# Side chains at the interface of a minibinder and ribosomal protein uS3

The target is the bacterial small ribosomal subunit protein uS3.

Target sequence: MGQKVHPKGFRLGVIENWDSRWFARREYADLLHEDTKIRNFLKKRLYHAGVSKIEIERAANKAKINIHTARPGIVIGKKGAEIEKLKQELSKLTRKESFLNIHEVRRPDLDAQLVGENVALQLERRVAFRRAMKEAVARAMRMGAQGIRIQSAGRLGGSEIARTEWYREGRVPLHTLRADVNYGVAEARTTYGVIGIKVWIFRGEVLTRQEEEQRAALGV

Starting binder sequence: DDILVKRIFNFIELLGLSDEQEDELKVLTLIAGQLAKDNPEAYQELENIGLSFAQDVFREIFVGGFTDEGVQKIAQKLKNDLEALIDKIESQ

Predicted complex (target, then binder):
């Protein structure tokens, strides 16, 4: 398979699979484009509530949108007034029936997106970048993170030359696909330009329901 | 839908790649998962690819420097491994 979408083996070995490969790529691209519109709209509209992530589940001709937020009360509003307005705005954007679910982020200091956005806000308010980053690492570790890396890139402290600085603490188990690593990216728009912030938080290994029940029974 | 494919997607997302590069890897993962669905040997090979990839990602984030070169090397290896698996399945 070449570096493009047209490898000879891909096209020739699979008249049925070739159609499936092109269909899957086309379908994925179309869904990603609409998902990006939805996510960008919701991130902008709900910035003050702190949006960790937006999951979009599709079934038939409907979309179920799960909004993970630190402040679900702000999103829902009194008697659901705010979420109903949001639903109407989203219907105009997508022209599809959408169902909104709001999920609370119970530990925002372990949420990489919210941590990154908080650091970005501090940099925009001219807090020293090392202080903001180190405080974020310390809070995550106190709240039970097993590992964290936070990294900022740009004209840190207003320096003439852009550079990258990072802090990391903790450890991760290797050799597993079950690791719960949360990633976030945020931007701080400073007078000197944009500073990019990336956060990775390892929160622990994801257990199956049966493993959780066995662990609870043993008093762990 | 596939748990293995979704887990590999999650690790791809940790690299902070461009949208184009991330999409390419996710599409290859989806295709490999579809082709391996009813082929236990191929599915096991996909899982092994995923585990090796997860190890590389973890090492780069928490031990390495998370450099552009290191990230691109990890992404390229995943791409090569997925393409090789796909070619192997399709040659049968």
């Amino acid at each position: 398979m070449g570096q493009k979408v047209h490898p000879k083996g891909f096209r020739l070995g699979v008249i049925e699979n070739w159609d499936s490969r092109w269909f899957a790529r086309r379908e994925y691209a179309d869904l990603l484009h609409e998902d990006t519109k939805i996510r960008n709209f919701l991130k902008k509209r709900l910035y003050h509530a702190g949006v960790s992530k937006i999951e979009i589940e599709r079934a038939a001709n409907k979309a179920k949108i799960n909004i993970h937020t630190a402040r679900p009360g702000i999103v829902i509003g009194k008697k659901g007034a705010e979420i109903e307005k949001l639903k109407q705005e989203l219907s105009k954007l997508t022209r599809k029936e959408s169902f909104l679910n709001i999920h609370e982020v119970r530990r925002p200091d372990l949420d990489a997106q919210l941590v990154g956005e908080n650091v970005a806000l501090q940099l925009e308010r001219r807090v020293a970048f090392r202080r903001a980053m180190k405080e974020a690492v310390a809070r995550a570790m106190r709240m039970g993170a097993q590992g964290i890396r936070i990294q900022s890139a740009g004209r840190l402290g207003g320096s003439e030359i852009a550079r990258t600085e990072w802090y990391r603490e903790g450890r991760v188990p290797l050799h597993t696909l079950r690791a719960d690593v949360n990633y976030g990216v945020a931007e701080a728009r400073t007078t000197y330009g944009v500073i990019g912030i990336k956060v990775w938080i390892f929160r622990g290994e994801v257990l199956t329901r049966q493993e959780e029940e066995q662990r609870a029974a043993l008093g762990v | 839908d596939d748990i293995l494919v979704k887990r590999i997607f999650n690790f791809i997302e940790l690299l902070g790649l461009s949208d184009e590069q991330e999409d390419e890897l996710k599409v290859l993962t989806l295709i490999a998962g579809q082709l391996a669905k009813d082929n236990p040997e191929a599915y096991q090979e996909l899982e092994n690819i995923g585990l090796s990839f997860a190890q590389d990602v973890f090492r780069e984030i928490f031990v390495g420097g998370f450099t552009d070169e290191g990230v691109q090397k990890i992404a390229q290896k995943l791409k090569n491994d997925l393409e090789a698996l796909i070619d192997k399945i399709e040659s049968q």

All structures and changes in binding described here are computed, and none has been checked by measurement.

## Binder helices 1 and 3

Q: In binder helix 1, Phe11 rests against target Leu177. How does the F11Y variant bind compared with the parent sequence, meaning the best design so far?

A: It is predicted to bind far more weakly, and the starting design remains the parent. The variant cannot be placed reliably on the target, so its contacts are unknown. Tyrosine adds a hydroxyl to the tip of the ring, which may make it too long for this site.

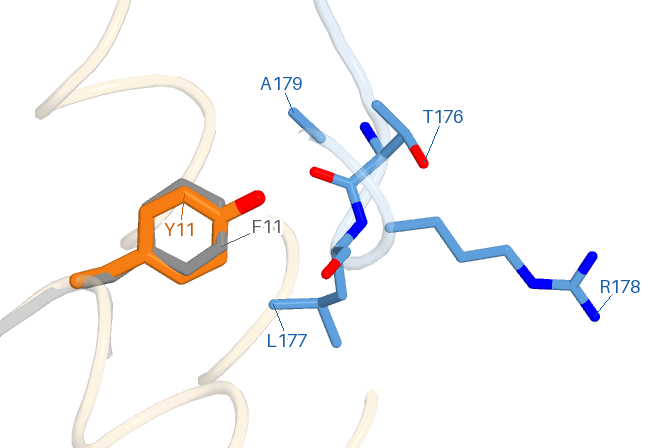
F11Y overlaid on the parent's pose near target Thr176, Leu177, Arg178 and Ala179, with the old side chain gray, the new one orange and target residues blue. Here and below, any dashes link polar atoms that lie close in one sampled model; the text counts only contacts that most of the models share.

Q: The backbone of binder Val63, at the end of helix 3, hydrogen-bonds to target Arg168. Does V63K weaken or strengthen the association?

A: It weakens it greatly in the prediction and is set aside. No dependable complex emerges, but repulsion between lysine and the positively charged arginine is a plausible cause.

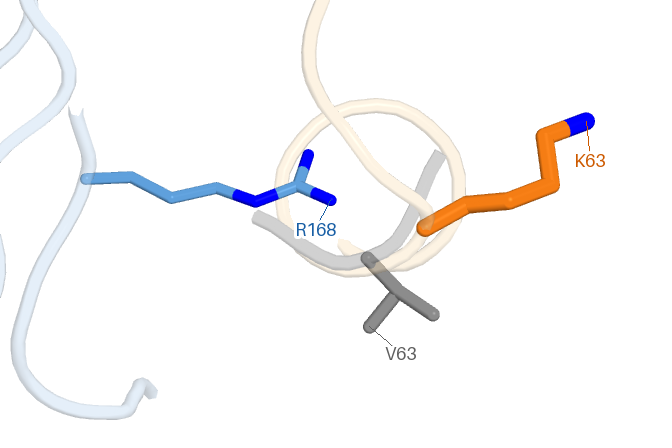
V63K overlaid on the parent's pose beside target Arg168.

Q: Binder Gly50, within helix 3, only grazes target Leu177. Is binding diminished in the G50P variant?

A: Yes, predicted binding is sharply diminished, and glycine stays. The binding geometry becomes uncertain. Proline lacks the amide hydrogen needed for helical hydrogen bonding, so it probably distorts a helix that carries much of the interface.

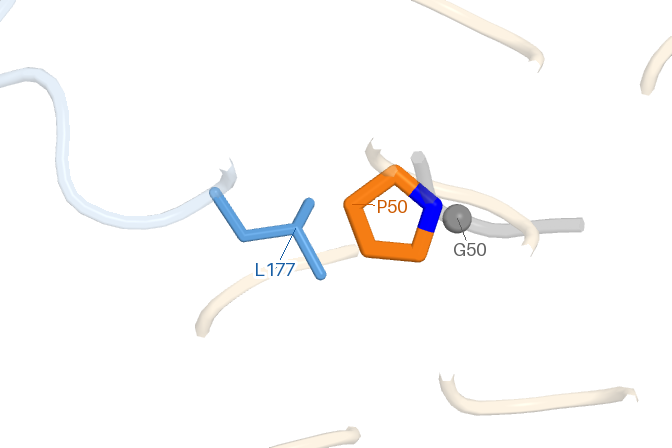
G50P superimposed on the parent's pose, with target Leu177.

Q: Binder Leu51, in helix 3, lies against target Thr176 and Leu177. If I introduce L51T, does binding go down?

A: Yes, it is expected to drop steeply, so leucine is retained. There is no trustworthy pose to inspect. Threonine is shorter, more polar and less suited to a helix, and likely covers this target loop poorly.

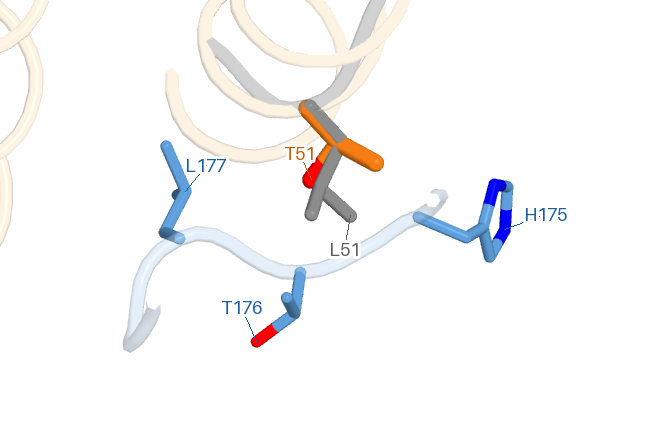
L51T laid onto the parent's pose beside target His175, Thr176 and Leu177.

Q: Binder Phe62, late in helix 3, nestles against target Gly147, Ile148 and Val172. How does F62Y alter the interaction?

A: The computed interaction is much diminished, and the mutation is dropped. The variant's placement is unresolved, but burying a hydroxyl among these nonpolar residues could cost it its bonds to water without compensation.

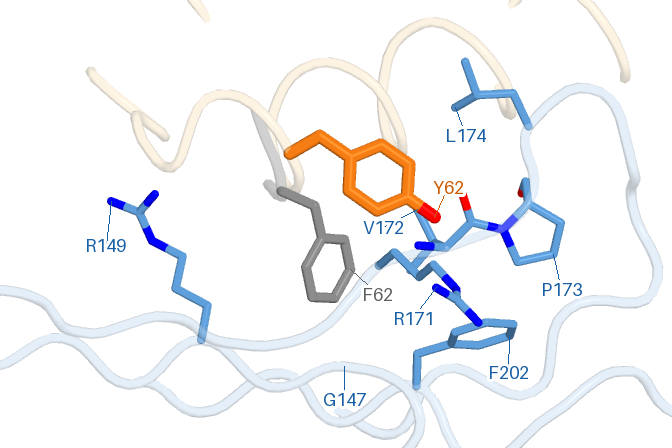
F62Y laid onto the parent's pose among target residues including Gly147, Arg149, Val172 and Phe202.

Q: Binder Glu60, in helix 3, makes only marginal contact with target Arg149. How does the E60Y variant compare with the parent sequence?

A: It is predicted to bind much more weakly, with no clear docking position, and is not kept. So faint a contact does not explain the loss, although glutamate's negative charge may help near the arginine.

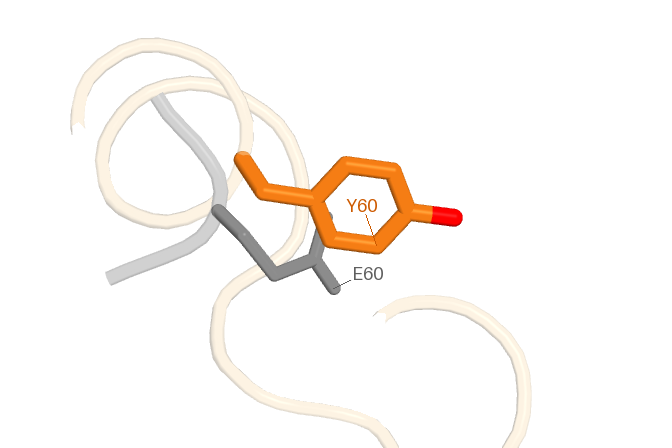
E60Y overlaid on the parent's pose, with no target residue near enough to draw.

Q: Binder Ile61, in helix 3, touches target Arg149 and Trp200, and its backbone hydrogen-bonds to that arginine. Does I61Y weaken or strengthen the association?

A: It weakens the modelled association severely, so isoleucine stays. The new contacts cannot be established. A long aromatic side chain may not fit where the compact, branched one sits.

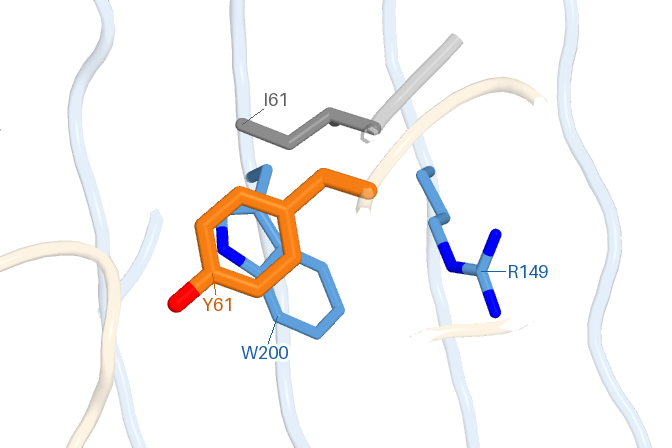
I61Y with target Arg149 and Trp200.

## Binder helix 2 and the middle of helix 3

Q: Binder Asp23, in helix 2, sits against Tyr28 and Leu32 on a target helix. Is binding diminished in the D23I variant?

A: No, predicted binding is greatly enhanced, and this variant becomes the parent sequence. Binder Ile23 meets target Leu32 and His33. Elsewhere, binder Leu51 reaches target His175 and binder Asp87 forms a salt bridge with target Arg21, while binder Phe62 loses contact with target Gly147. A hydrophobic side chain probably suits the leucine surface better than a carboxylate, which prefers water.

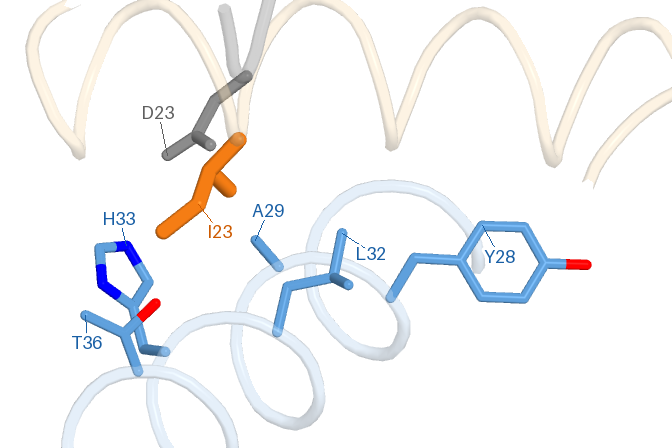
D23I with target Tyr28, Ala29, Leu32, His33 and Thr36.

Q: Binder Ala54, in helix 3, brushes target Thr176 and Leu177. If I introduce A54K, does binding go down?

A: Yes, it falls a long way in the prediction, and alanine is kept. No reliable arrangement is found for the pair. The helix likely passes too close to the target loop to admit a long, charged side chain.

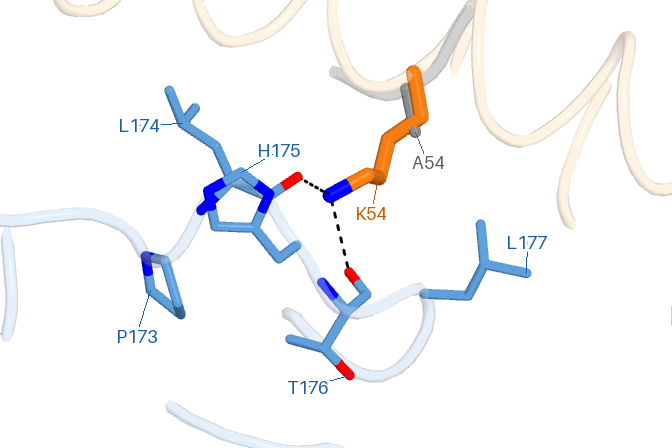
A54K beside the target stretch from Pro173 to Leu177.

## The binder loop after helix 3

Q: Binder Gly64 hydrogen-bonds through its backbone to target Arg149 and Arg168. How does G64M alter the interaction?

A: It leaves the predicted interaction essentially unaltered and is not adopted. Methionine makes the same backbone bonds, which suggests that the main chain does the work here.

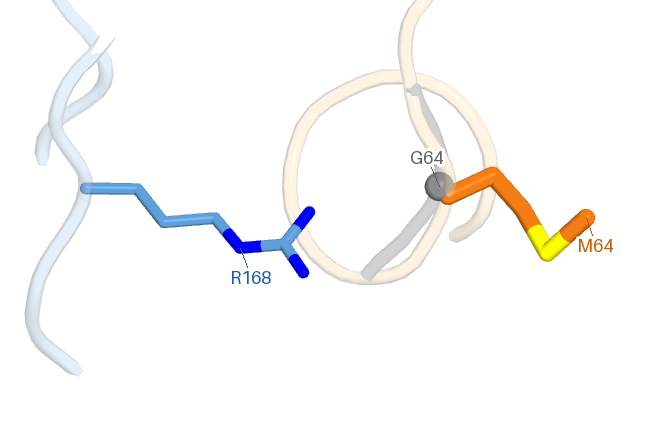
G64M with target Arg168.

Q: The backbone of binder Gly65 also hydrogen-bonds to target Arg149. How does the G65D variant bind compared with the parent sequence?

A: It is predicted to bind more tightly, and G65D joins D23I in the parent. Aspartate keeps the backbone bond and adds no contact, so the contacts do not explain the gain. Replacing flexible glycine may steady the loop.

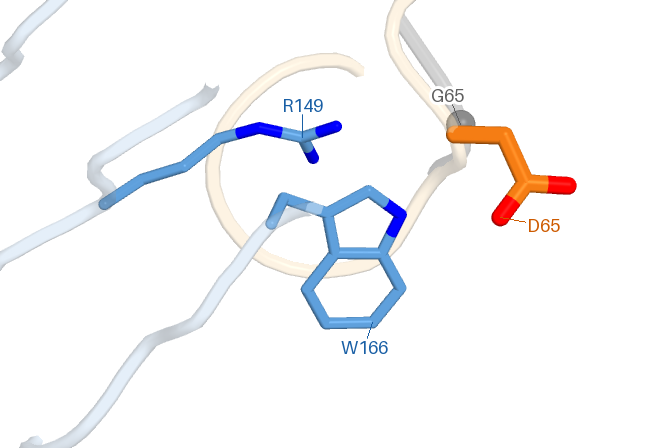
G65D with target Arg149 and Trp166.

## Binder side chains near target Leu177 and Ala179

Q: Binder Phe11 still lies against target Leu177. With D23I/G65D in place, does F11Y weaken or strengthen the association?

A: It weakens it in the prediction, though less drastically than in the first trial, and phenylalanine stays. Tyrosine hydrogen-bonds to the backbone of target Leu177 instead of making the earlier packing contact. The new bond apparently does not repay the loss of that fit.

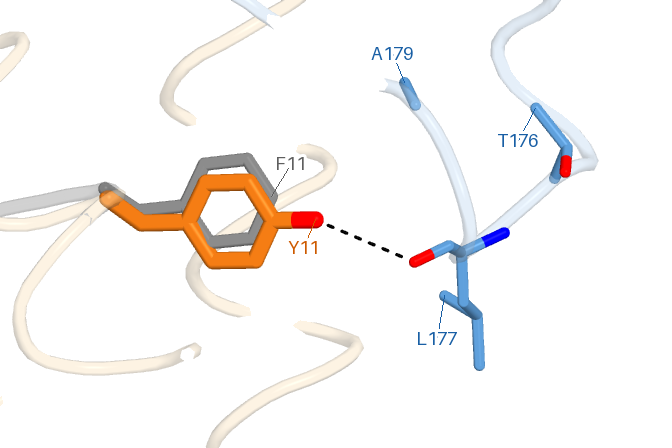
F11Y with target Thr176, Leu177 and Ala179.

Q: Binder Phe58, in helix 3, presses against target Pro173, Ala179 and Val181. Is binding diminished in the F58L variant?

A: No, computed binding is enhanced, and the parent sequence now carries D23I/F58L/G65D. Leucine contacts target Leu174 and Ala179. Binder Ala54 and Arg59 settle against target Leu177 and Leu174, respectively, and the backbone of binder Ile61 gains a hydrogen bond to target Arg168. Binder Phe62 parts from target Pro173. The smaller hydrophobic side chain may let helix 3 seat more closely.

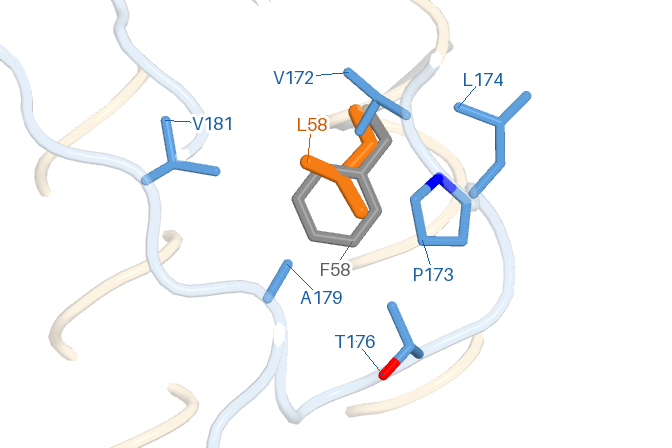
F58L among target residues including Pro173, Leu174, Ala179 and Val181.

## Binder helices 1 and 2 and the loop beside target Arg149

Q: Binder Ile31, in helix 2, leans on target Arg25 and Tyr28. If I introduce I31V, does binding go down?

A: No, it is expected to hold about steady, and the parent is unchanged. Valine touches the same residues, so isoleucine's extra carbon seems to contribute little.

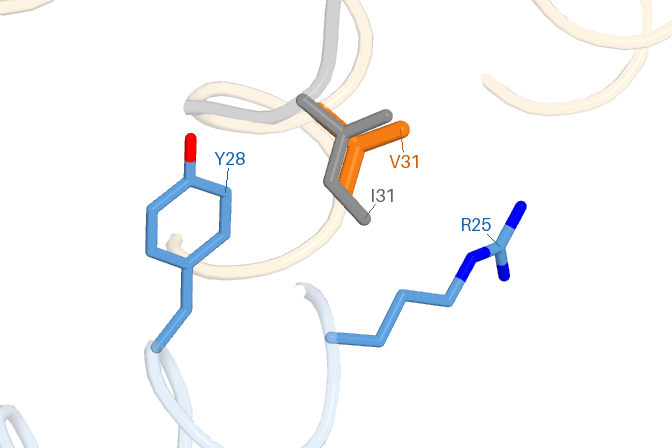
I31V with target Arg25 and Tyr28.

Q: Binder Glu13, in helix 1, scarcely reaches target Tyr183. How does E13D alter the interaction?

A: The modelled interaction is about as strong as before, and glutamate stays. Aspartate makes the same glancing contact. Binder Leu51 and Arg59 lose touch with target His175 and Leu174, respectively, while binder Lys26 is no longer near the like charge of target Arg39. These shifts may be minor or may cancel out.

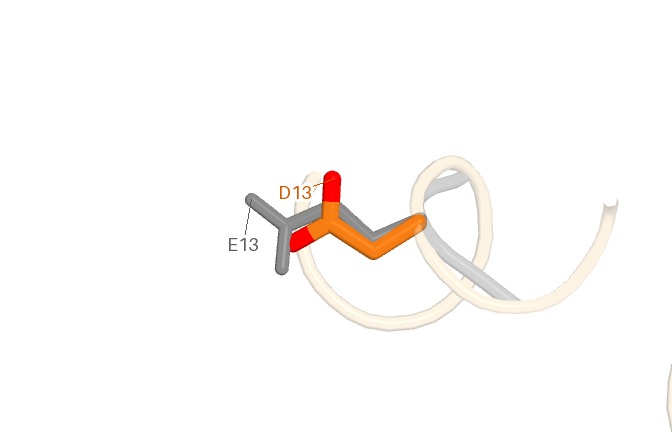
E13D, with no target residue close enough to show.

Q: Binder Arg7, in helix 1, lies on target Leu177, close to the positive charge of target Arg178. How does the R7V variant compare with the parent sequence?

A: It is predicted to bind about equally well and is not carried forward. Valine preserves the leucine contact and removes the pairing of like charges, which suggests that this repulsion costs little.

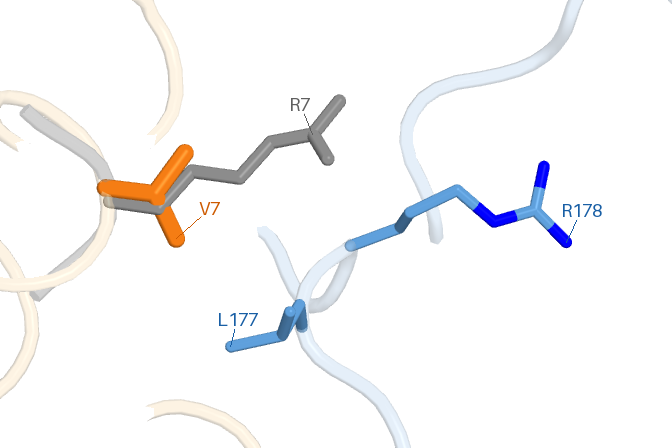
R7V with target Leu177 and Arg178.

Q: Binder Phe11 contacts target Leu177 in this parent too. Does F11H weaken or strengthen the association?

A: It does neither appreciably in the prediction, so phenylalanine remains. Histidine keeps the leucine contact, and binder Lys26 moves away from target Arg39. Since a smaller polar ring is tolerated, tyrosine's problem may be length more than polarity, although these trials use different parents.

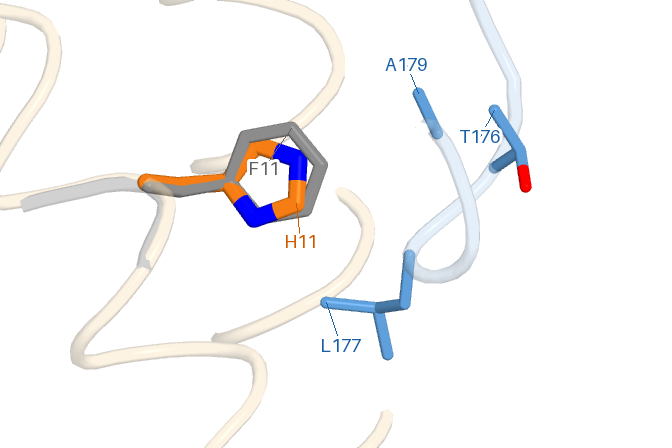
F11H with target Thr176, Leu177 and Ala179.

Q: In the binder loop, Asp65 makes a backbone hydrogen bond to target Arg149. Is binding diminished in the D65P variant?

A: No, predicted binding is about the same, and aspartate is retained. Proline keeps the backbone bond. That an uncharged residue does as well suggests that the advantage over glycine comes from restraining the loop more than from charge.

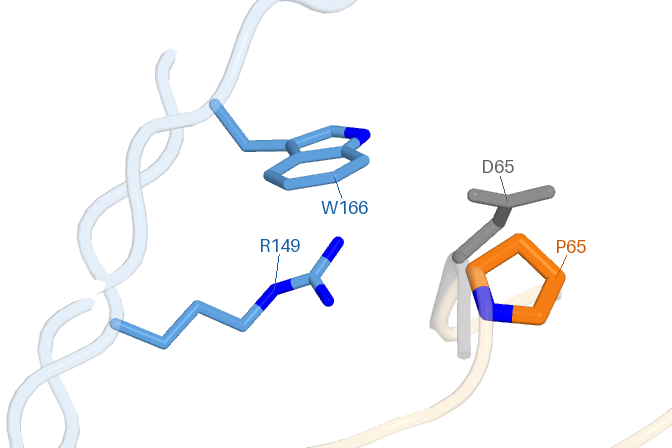
D65P with target Arg149 and Trp166.

## The interface as a whole

The best design overall carries D23I/F58L/G65D. It is predicted to bind far more strongly than the starting design, and its interface is modelled with confidence.

Final binder sequence: DDILVKRIFNFIELLGLSDEQEIELKVLTLIAGQLAKDNPEAYQELENIGLSFAQDVLREIFVGDFTDEGVQKIAQKLKNDLEALIDKIESQ

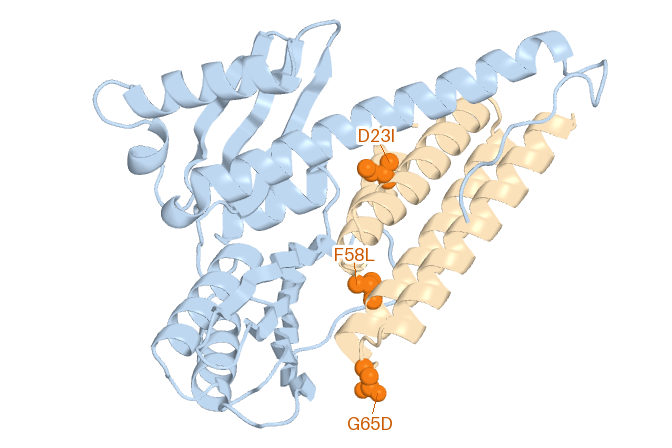
The final complex, with the target pale blue, the binder pale orange and the side chains changed by D23I/F58L/G65D as orange spheres.

The predictions favor well-fitted hydrophobic side chains along the target stretch from Val172 to Val181 and beside target Trp200. On the binder, that means phenylalanine or histidine at position 11, leucine at 51 and 58, a small residue at 54, isoleucine at 61 and phenylalanine at 62. Binder Leu14 and Phe66 also contact target Trp200, and binder Gln55 hydrogen-bonds to target His175, though no trial varies them.

Against the target helix bearing Tyr28 and Leu32, the predictions favor isoleucine over aspartate at binder position 23 and accept isoleucine or valine at 31. Target Arg149 and Arg168 hydrogen-bond to the backbone of binder residues 61 to 65, where position 64 tolerates methionine and position 65 does well with aspartate or proline.

The binder changes to avoid, by these predictions, are tyrosine at 11, 60, 61 or 62, lysine at 54 or 63, threonine at 51, and proline at 50, inside helix 3.